Designing a nanobody against RNA polymerase subunit H

A leucine on a beta strand offers a binder both a greasy side chain and a backbone open to hydrogen bonds. It belongs to the target, DNA-directed RNA polymerase subunit H from a Micrarchaeota archaeon, and shares the site with several tyrosines and an aspartate. The binder is a nanobody of 120 residues.

Target sequence: MKKKTKIDVLEHHLVPKMRILGEKDKEKLLKKYGISEKDLPLMLADDPASKALGANPGDVVEIKREDPTGPNPYYRLVVAK

Starting nanobody: EVQLVESGGGLVQPGGSLRLSCTTSTSSILRYAMGWYRQAPGKQRELVASIVGLDNTNYADSMKGRFTISRDNARNTVFLEMNNLTTEDTAVYYCNAKPQDTYAEGIEYWGQGTQVTVSS

Backbone model:
């Protein structure tokens, strides 16, 4: 749920799907874009989404909308506080 | 504390093309949502194009198909390729950067702008 969009109240059908990438998928992502995980935007391990996923520092989270015509997935690196 | 410097503007004839560049002082451009905005005299600043995340692009409807945003991650630079220019595209074009980290709320940075003039 986006904390900055109070007036854009998120319906549960609009909530992005999040998952922790497996090591193989993470490796493929980083190689595809020629980047390291530290180049990714960050999210805190204490973030409610991180806690709900059971994500730990070093995990890469994939975020995508349910709508197949929507934007490509987003990726974030989970970090400690 | 991110500085943005636009270049590539100038005078061009209708139907012509220009490529704008925005060089950033960050070493981590992927951590920013990058955008191009423009402002013509007497008008509000408007979004032209943005690139968010690894490769998500968005365009204002009137620019779709004529303009292309791209990013060089190694050089921390974003570009706007503008084709089939008309006099209505005359404006100052600005680069914008917004941090994408979940805890960096509300911060954004602007360049000084580069003038694009489309005139015969």
């Amino acid at each position: 749920m986006k904390k900055k969009t109070k007036i854009d109240v998120l319906e549960h059908h609009l909530v992005p799907k999040m998952r922790i990438l497996g090591e193989k998928d993470k490796e493929k992502l980083l190689k595809k874009y020629g980047i390291s995980e530290k180049d990714l935007p960050l999210m805190l391990a204490d973030d409610p989404a991180s806690k709900a996923l059971g994500a730990n520092p070093g995990d890469v989270v994939e975020i995508k909308r349910e709508d197949p015509t929507g934007p490509n997935p987003y990726y974030r690196l989970v970090v400690a506080k | 504390e991110v500085q943005l410097v636009e270049s590539g503007g100038g005078l061009v004839q209708p139907g012509g093309s220009l490529r704008l560049s925005c060089t950033t002082s960050t070493s981590s451009i992927l951590r920013y949502a990058m955008g191009w905005y423009r402002q013509a005299p007497g008008k509000q600043r408007e979004l032209v194009a943005s690139i968010v995340g690894l490769d998500n692009t968005n365009y204002a409807d009137s620019m779709k198909g004529r303009f292309t945003i791209s990013r060089d991650n190694a050089r921390n630079t974003v570009f706007l390729e503008m084709n089939n220019l008309t006099t209505e595209d005359t404006a100052v074009y600005y680069c914008n950067a917004k941090p994408q980290d979940t805890y960096a709320e509300g911060i954004e940075y602007w360049g000084q702008g580069t003038q694009v003039t489309v005139s015969s």

All structures and outcomes here are computed rather than measured, and real binding may differ. Residues are numbered sequentially along each chain, not by an antibody scheme. Each mutant makes one or two swaps in the best nanobody so far, called the parent, and is compared with it.

In the binder, Leu54 of CDR2 rests against target Leu29, Tyr33 and Tyr75, while Asp101 of CDR3 touches target Leu42 and hydrogen-bonds to its backbone. What do you predict for target engagement after L54Y with D101S? Probably much weaker engagement. The mutant has no reliable bound position. Tyrosine may crowd a patch that suits leucine, or serine may fall short of the backbone, but neither swap can be blamed alone.

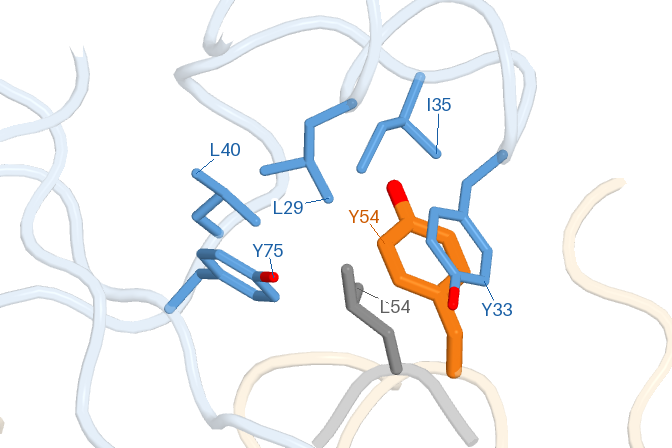
L54Y overlaid on the parent's pose, with the old side chain gray, the new one orange, and target Leu29, Tyr33 and Tyr75 blue. In every panel, a dashed line is a polar contact in that particular model; the text follows the consensus of the predictions, so the two can differ.

Binder Leu30, in CDR1, lies against target Ile35 and Asp39, and binder Asp101 bonds to the backbone of target Leu42. How would you describe the impact of L30N with D101E on binding? Strongly negative, most likely. No dependable complex emerges. Asparagine puts a polar group beside a hydrophobic residue, and glutamate pushes the acid one carbon farther out; either could spoil the fit.

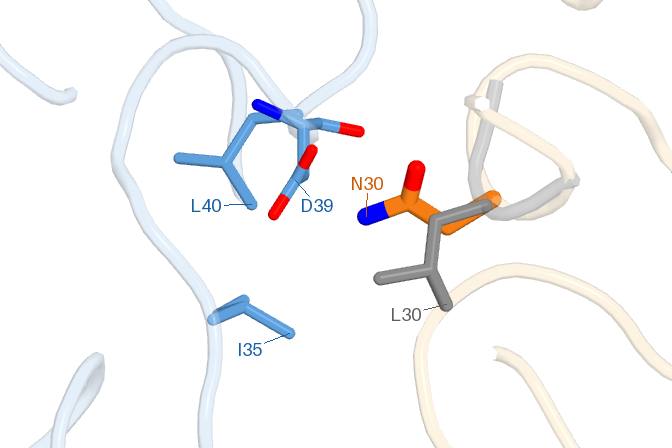
L30N overlaid on the parent's pose, near target Ile35, Asp39 and Leu40.

Suppose L30W alone replaces that same leucine beside target Ile35 and Asp39. What happens to binding? It is predicted to fall sharply. The nanobody cannot be placed with confidence, which suggests that this spot lacks room for tryptophan's double ring.

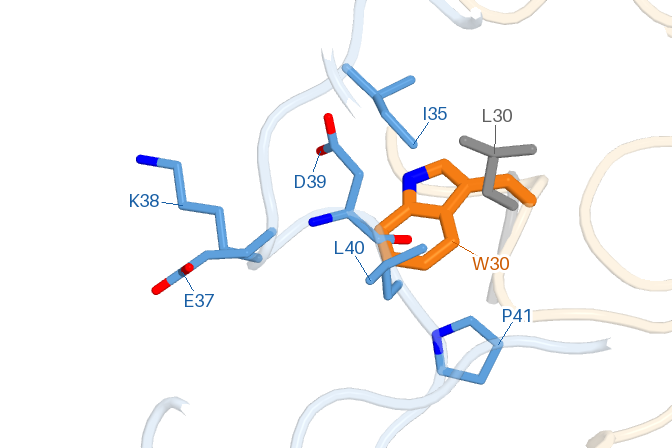
L30W overlaid on the parent's pose, near target Ile35, Lys38 and Asp39.

Binder Glu105, in CDR3, has no lasting contact with the target. Is the nanobody a worse binder than the parent after E105D? No, it is expected to bind about the same. Aspartate also finds no steady partner, so shortening the side chain while keeping its charge probably matters little. The parent stays.

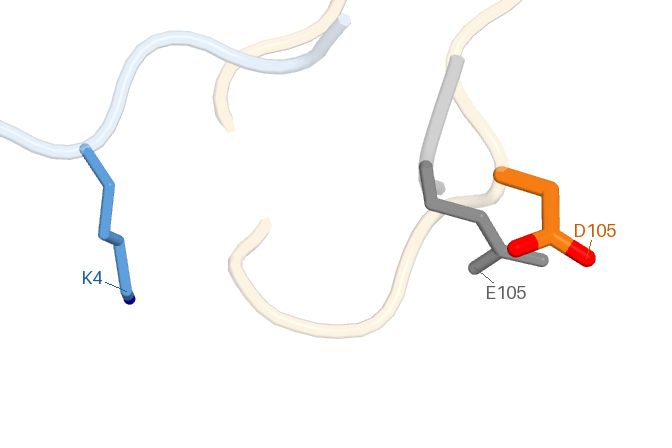
E105D, shown with target Lys4.

Binder Val52, in CDR2, leans on target Tyr74. Does V52I leave binding better or worse than the parent's? Neither; predicted binding looks about equal. Isoleucine makes no steady contact, and binder Asn56 loses touch with target Pro71. These contacts seem to contribute little here, and the swap is not kept.

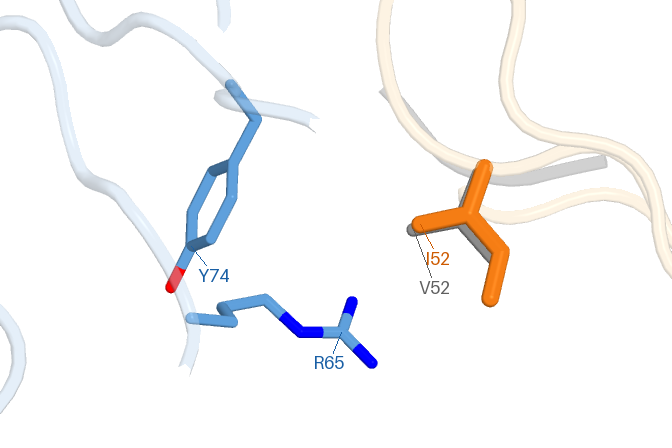
V52I, shown with target Arg65 and Tyr74.

Binder Leu30 still sits against target Ile35 and Asp39. What consequence do you predict for L30V? Probably stronger engagement, and this mutant becomes the parent. Valine keeps both contacts, binder Ser28 now touches and hydrogen-bonds to target Asp39, and binder Asp55 settles against target Asn72. A smaller hydrophobic side chain may let CDR1 sit closer, consistent with the tryptophan result.

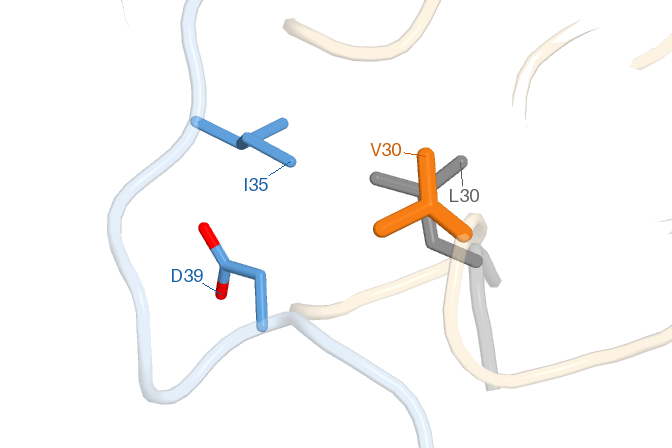
L30V, shown with target Ile35 and Asp39.

Binder Ser28, in CDR1, holds that new hydrogen bond to target Asp39. How would you describe the impact of S28Y? Very negative, most likely. The prediction settles on no clear arrangement. Tyrosine also has a hydroxyl, but carries it beyond a bulky ring, probably too far out to serve the same aspartate.

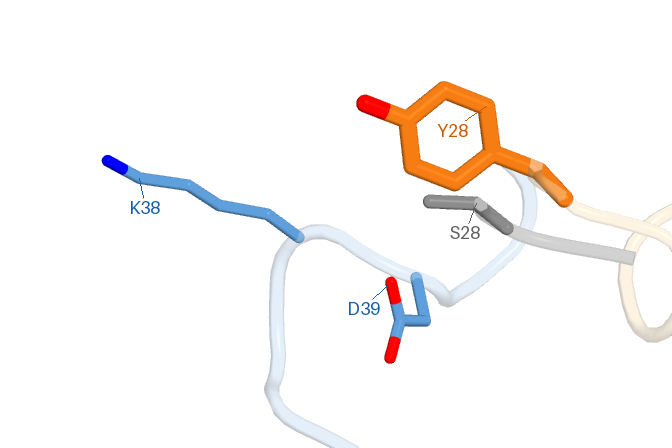
S28Y, shown with target Lys38 and Asp39.

Binder Arg31, in CDR1, hydrogen-bonds to the backbone of target Lys38 and Leu40 and lies along target Pro41 and Leu42. What happens to binding if R31P is introduced? It is expected to decrease. The mutant's placement is uncertain. Proline has neither arginine's reach nor its hydrogen-bond donors, and it may also bend the loop.

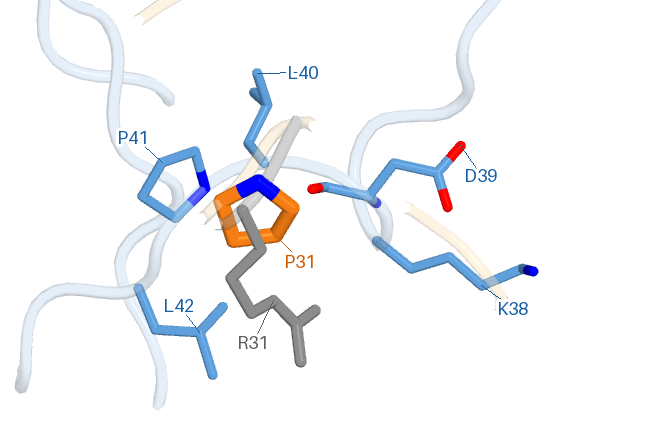
R31P overlaid on the parent's pose, near target Lys38 through Leu42.

Binder Gly53, in CDR2, only grazes target Tyr74, and binder Glu108, in CDR3, has no steady target partner. Is the nanobody worse than the parent after G53N with E108D? No, it is predicted to bind better, and both swaps carry forward. Asn53 rests on target Tyr74 and hydrogen-bonds to the backbone of target Tyr75, although binder Ser28 and Val30 lose some packing. Asp108 stays out of contact, so the asparagine looks the likelier cause, though this pair cannot establish that.

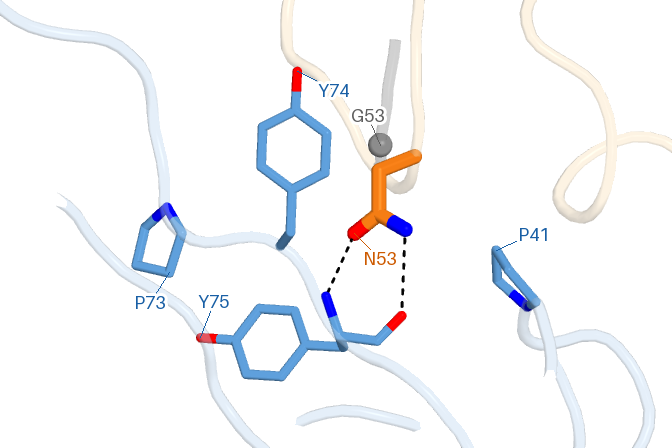
G53N, shown with target Pro73, Tyr74 and Tyr75.

Binder Ser28 bonds to target Asp39, while binder Tyr103, in CDR3, covers target Leu42 and Leu44. Does S28P with Y103S leave binding better or worse? Far worse, by prediction. No trustworthy pose remains. Proline removes a hydrogen-bonding hydroxyl and serine removes a ring from a greasy surface, so either loss could be responsible.

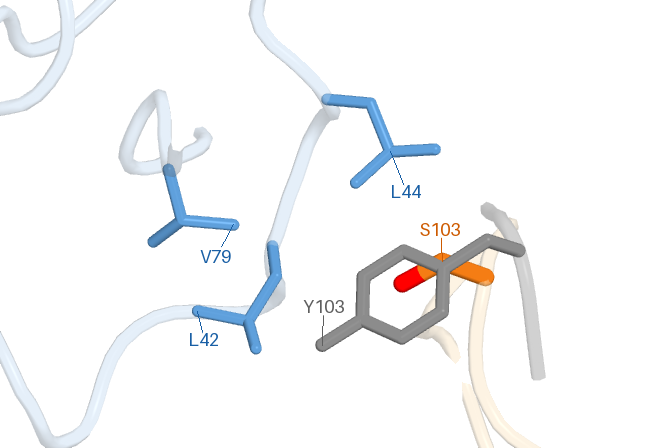
Y103S, shown with target Leu42, Leu44 and Val79.

Binder Ile29, in CDR1, makes no sustained contact with the target. What do you predict for engagement after I29L? Probably weaker engagement. Leucine makes no steady contact either, yet binder Asp55 loses its hydrogen bond to target Asn72. Direct contacts do not explain this; the altered branching may disturb how the loops support one another.

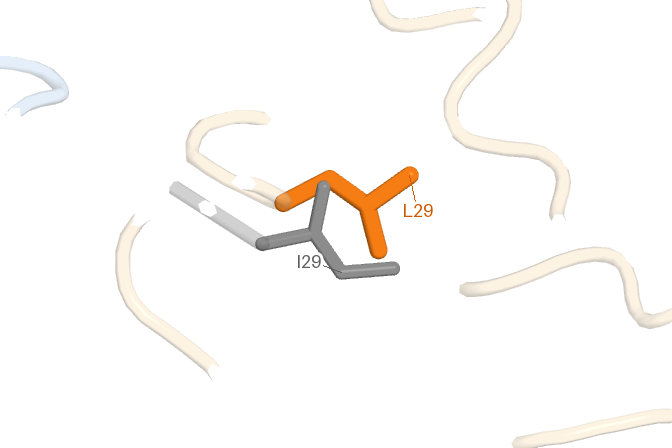
I29L, with no target residue near enough to draw.

Binder Val30 now just brushes target Ile35, Asp39, Leu40 and Pro41, while binder Asn53 engages target Tyr74 and Tyr75. How would you describe the impact of V30I with N53G? Strongly negative, most likely. Ile30 presses against target Ile35, Asp39 and Leu40, but Gly53 gives up the backbone bond. Binder Ser28 shifts its bond to the backbone of target Asp39, and the binder's framework Asn73 loses its hold on target Tyr33 and Ile35. Extra packing at position 30 may come at its neighbours' expense, although both swaps could contribute.

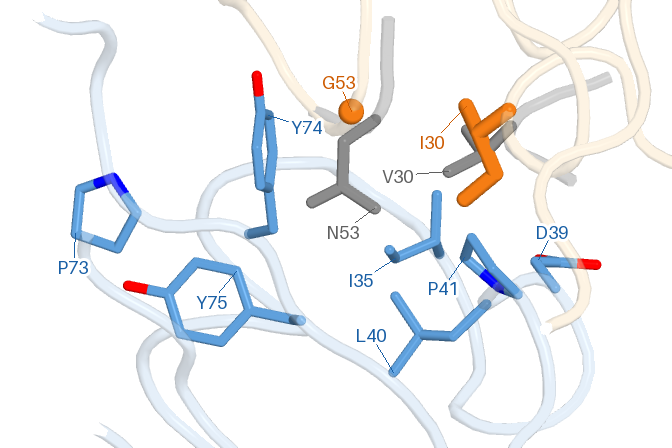
V30I and N53G, shown with target Ile35, Asp39, Tyr74 and Tyr75.

Suppose D101F replaces the CDR3 aspartate that touches target Leu42 and bonds to its backbone. What happens to binding? Computed binding drops steeply. No convincing complex forms. Phenylalanine might seem a good neighbour for leucine, but it cannot make the side-chain hydrogen bond and may not fit. A need for a short polar group of the right reach would also agree with the paired serine and glutamate mutants.

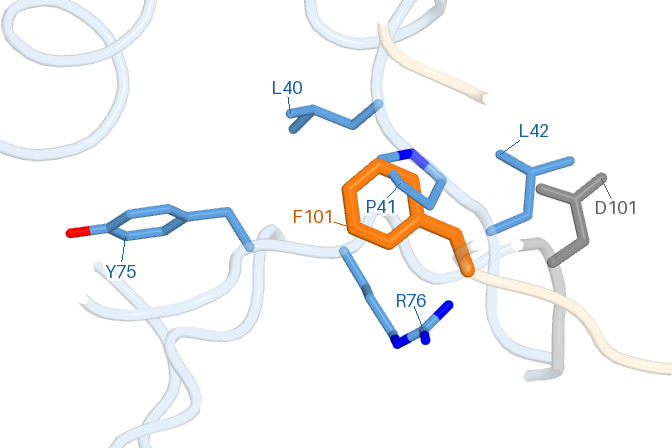
D101F overlaid on the parent's pose, near target Pro41, Leu42 and Arg76.

Binder Asn53 rests on target Tyr74 and bonds to the backbone of target Tyr75. Is the nanobody worse than the parent after N53G alone? Yes, it is predicted to bind worse. Glycine hardly reaches that Tyr74, and binder Arg31 loses packing against target Asp39 and Leu40, though binder Ser28 and Val30 regain some. Because binder Asp108 is unchanged, this isolates the asparagine's benefit. The milder fall than with V30I included also suggests that isoleucine does harm of its own.

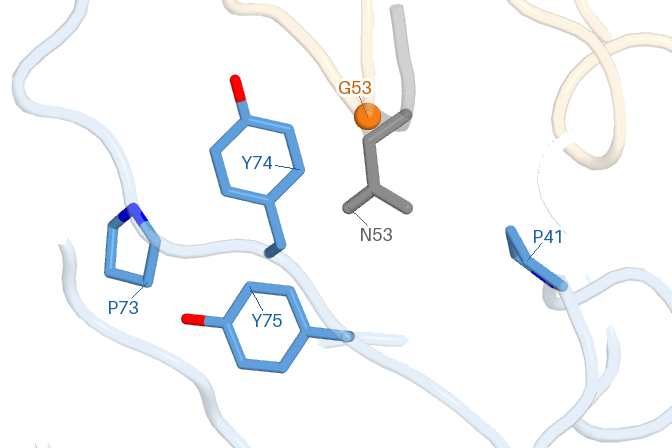
N53G, shown with target Pro73, Tyr74 and Tyr75.

Binder Pro99, in CDR3, has no steady contact with the target. Does P99L leave binding better or worse? Far better, by prediction, and this mutant becomes the parent. Leucine also lacks a steady target contact, but binder Ser28 regains its packing on target Asp39, and binder Arg31 forms a backbone-to-backbone hydrogen bond with that aspartate. The effect appears indirect: releasing proline's constraint, or adding packing within the nanobody, may seat the loops better.

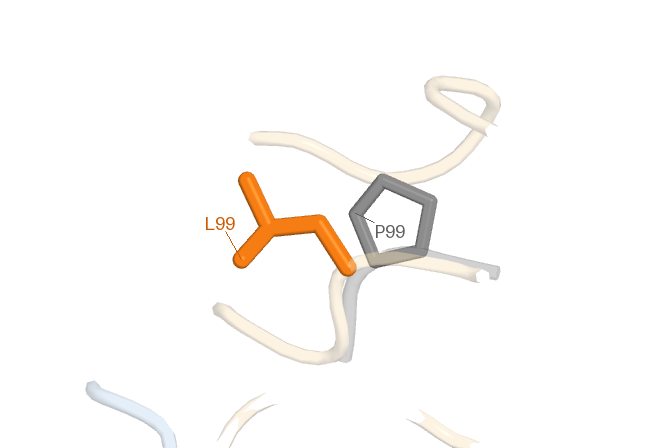
P99L, with no target residue near enough to draw.

Binder Val30 lightly touches target Ile35 and Asp39 through Pro41, and binder Ile107, in CDR3, has no regular target partner. What do you predict for V30I with I107L? Probably weaker engagement. Ile30 sits against target Ile35, Leu107 stays out of contact, and binder Arg31 loses its backbone bond to target Asp39. Added bulk at position 30 may again displace CDR1, but I107L could share the blame.

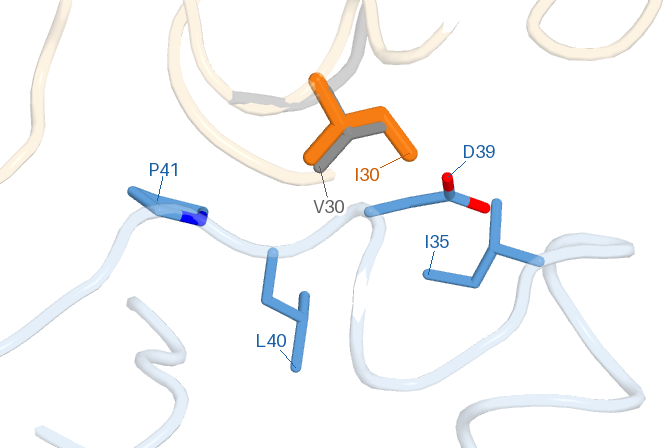
V30I, shown with target Ile35, Asp39, Leu40 and Pro41.

Binder Ser28 and Arg31 both hydrogen-bond to target Asp39, and the arginine stretches along the target from there to Leu42. How would you describe the impact of S28H with R31M? Heavily negative, most likely. The bound position becomes unreliable. Histidine may be too large for serine's place, and methionine lacks the positive charge that suits a nearby aspartate; their effects cannot be separated.

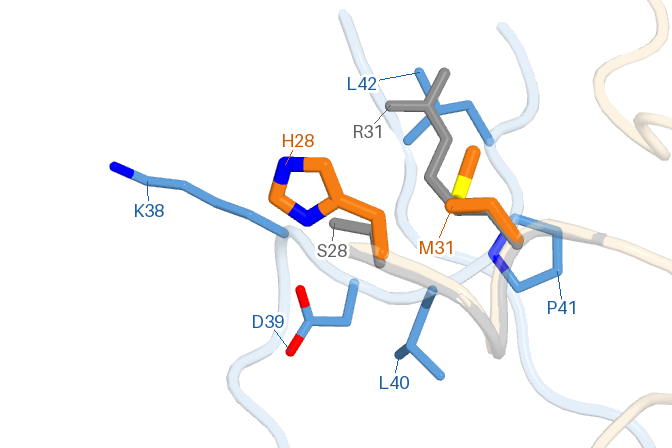
R31M and S28H overlaid on the parent's pose, near target Lys38 through Leu42.

The best design carries L30V, G53N, P99L and E108D, and is predicted to bind far better than the start, with a confidently modelled interface.

Final nanobody: EVQLVESGGGLVQPGGSLRLSCTTSTSSIVRYAMGWYRQAPGKQRELVASIVNLDNTNYADSMKGRFTISRDNARNTVFLEMNNLTTEDTAVYYCNAKLQDTYAEGIDYWGQGTQVTVSS

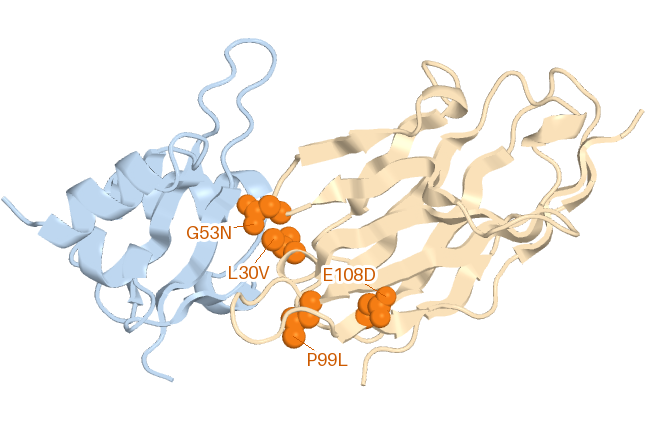
The whole final complex, with the target pale blue, the binder pale orange and side chains that differ from the start as orange spheres.

Around target Asp39, the predictions favor a compact CDR1: a small hydrogen-bonding Ser28, a small hydrophobic Val30 and a long, positive Arg31. In CDR2 they favor Asn53, whose amide can reach the backbone of target Tyr75, and they retain aliphatic Leu54 against target Leu29, Tyr33 and Tyr75. Polar binder residues Asp55, Asn56, Asn73 and Gln100 add hydrogen bonds, though no mutant tests them.

Along the target's Leu42 strand, the favored design keeps binder Asp101 and Thr102 bonded to the backbone and aromatic Tyr103 over the leucines. Away from direct contact, the predictions prefer leucine to proline at binder position 99 and isoleucine to leucine at 29. They disfavor added bulk at binder positions 28 and 30, proline at 31, glycine at 53 and a hydrophobic ring at 101.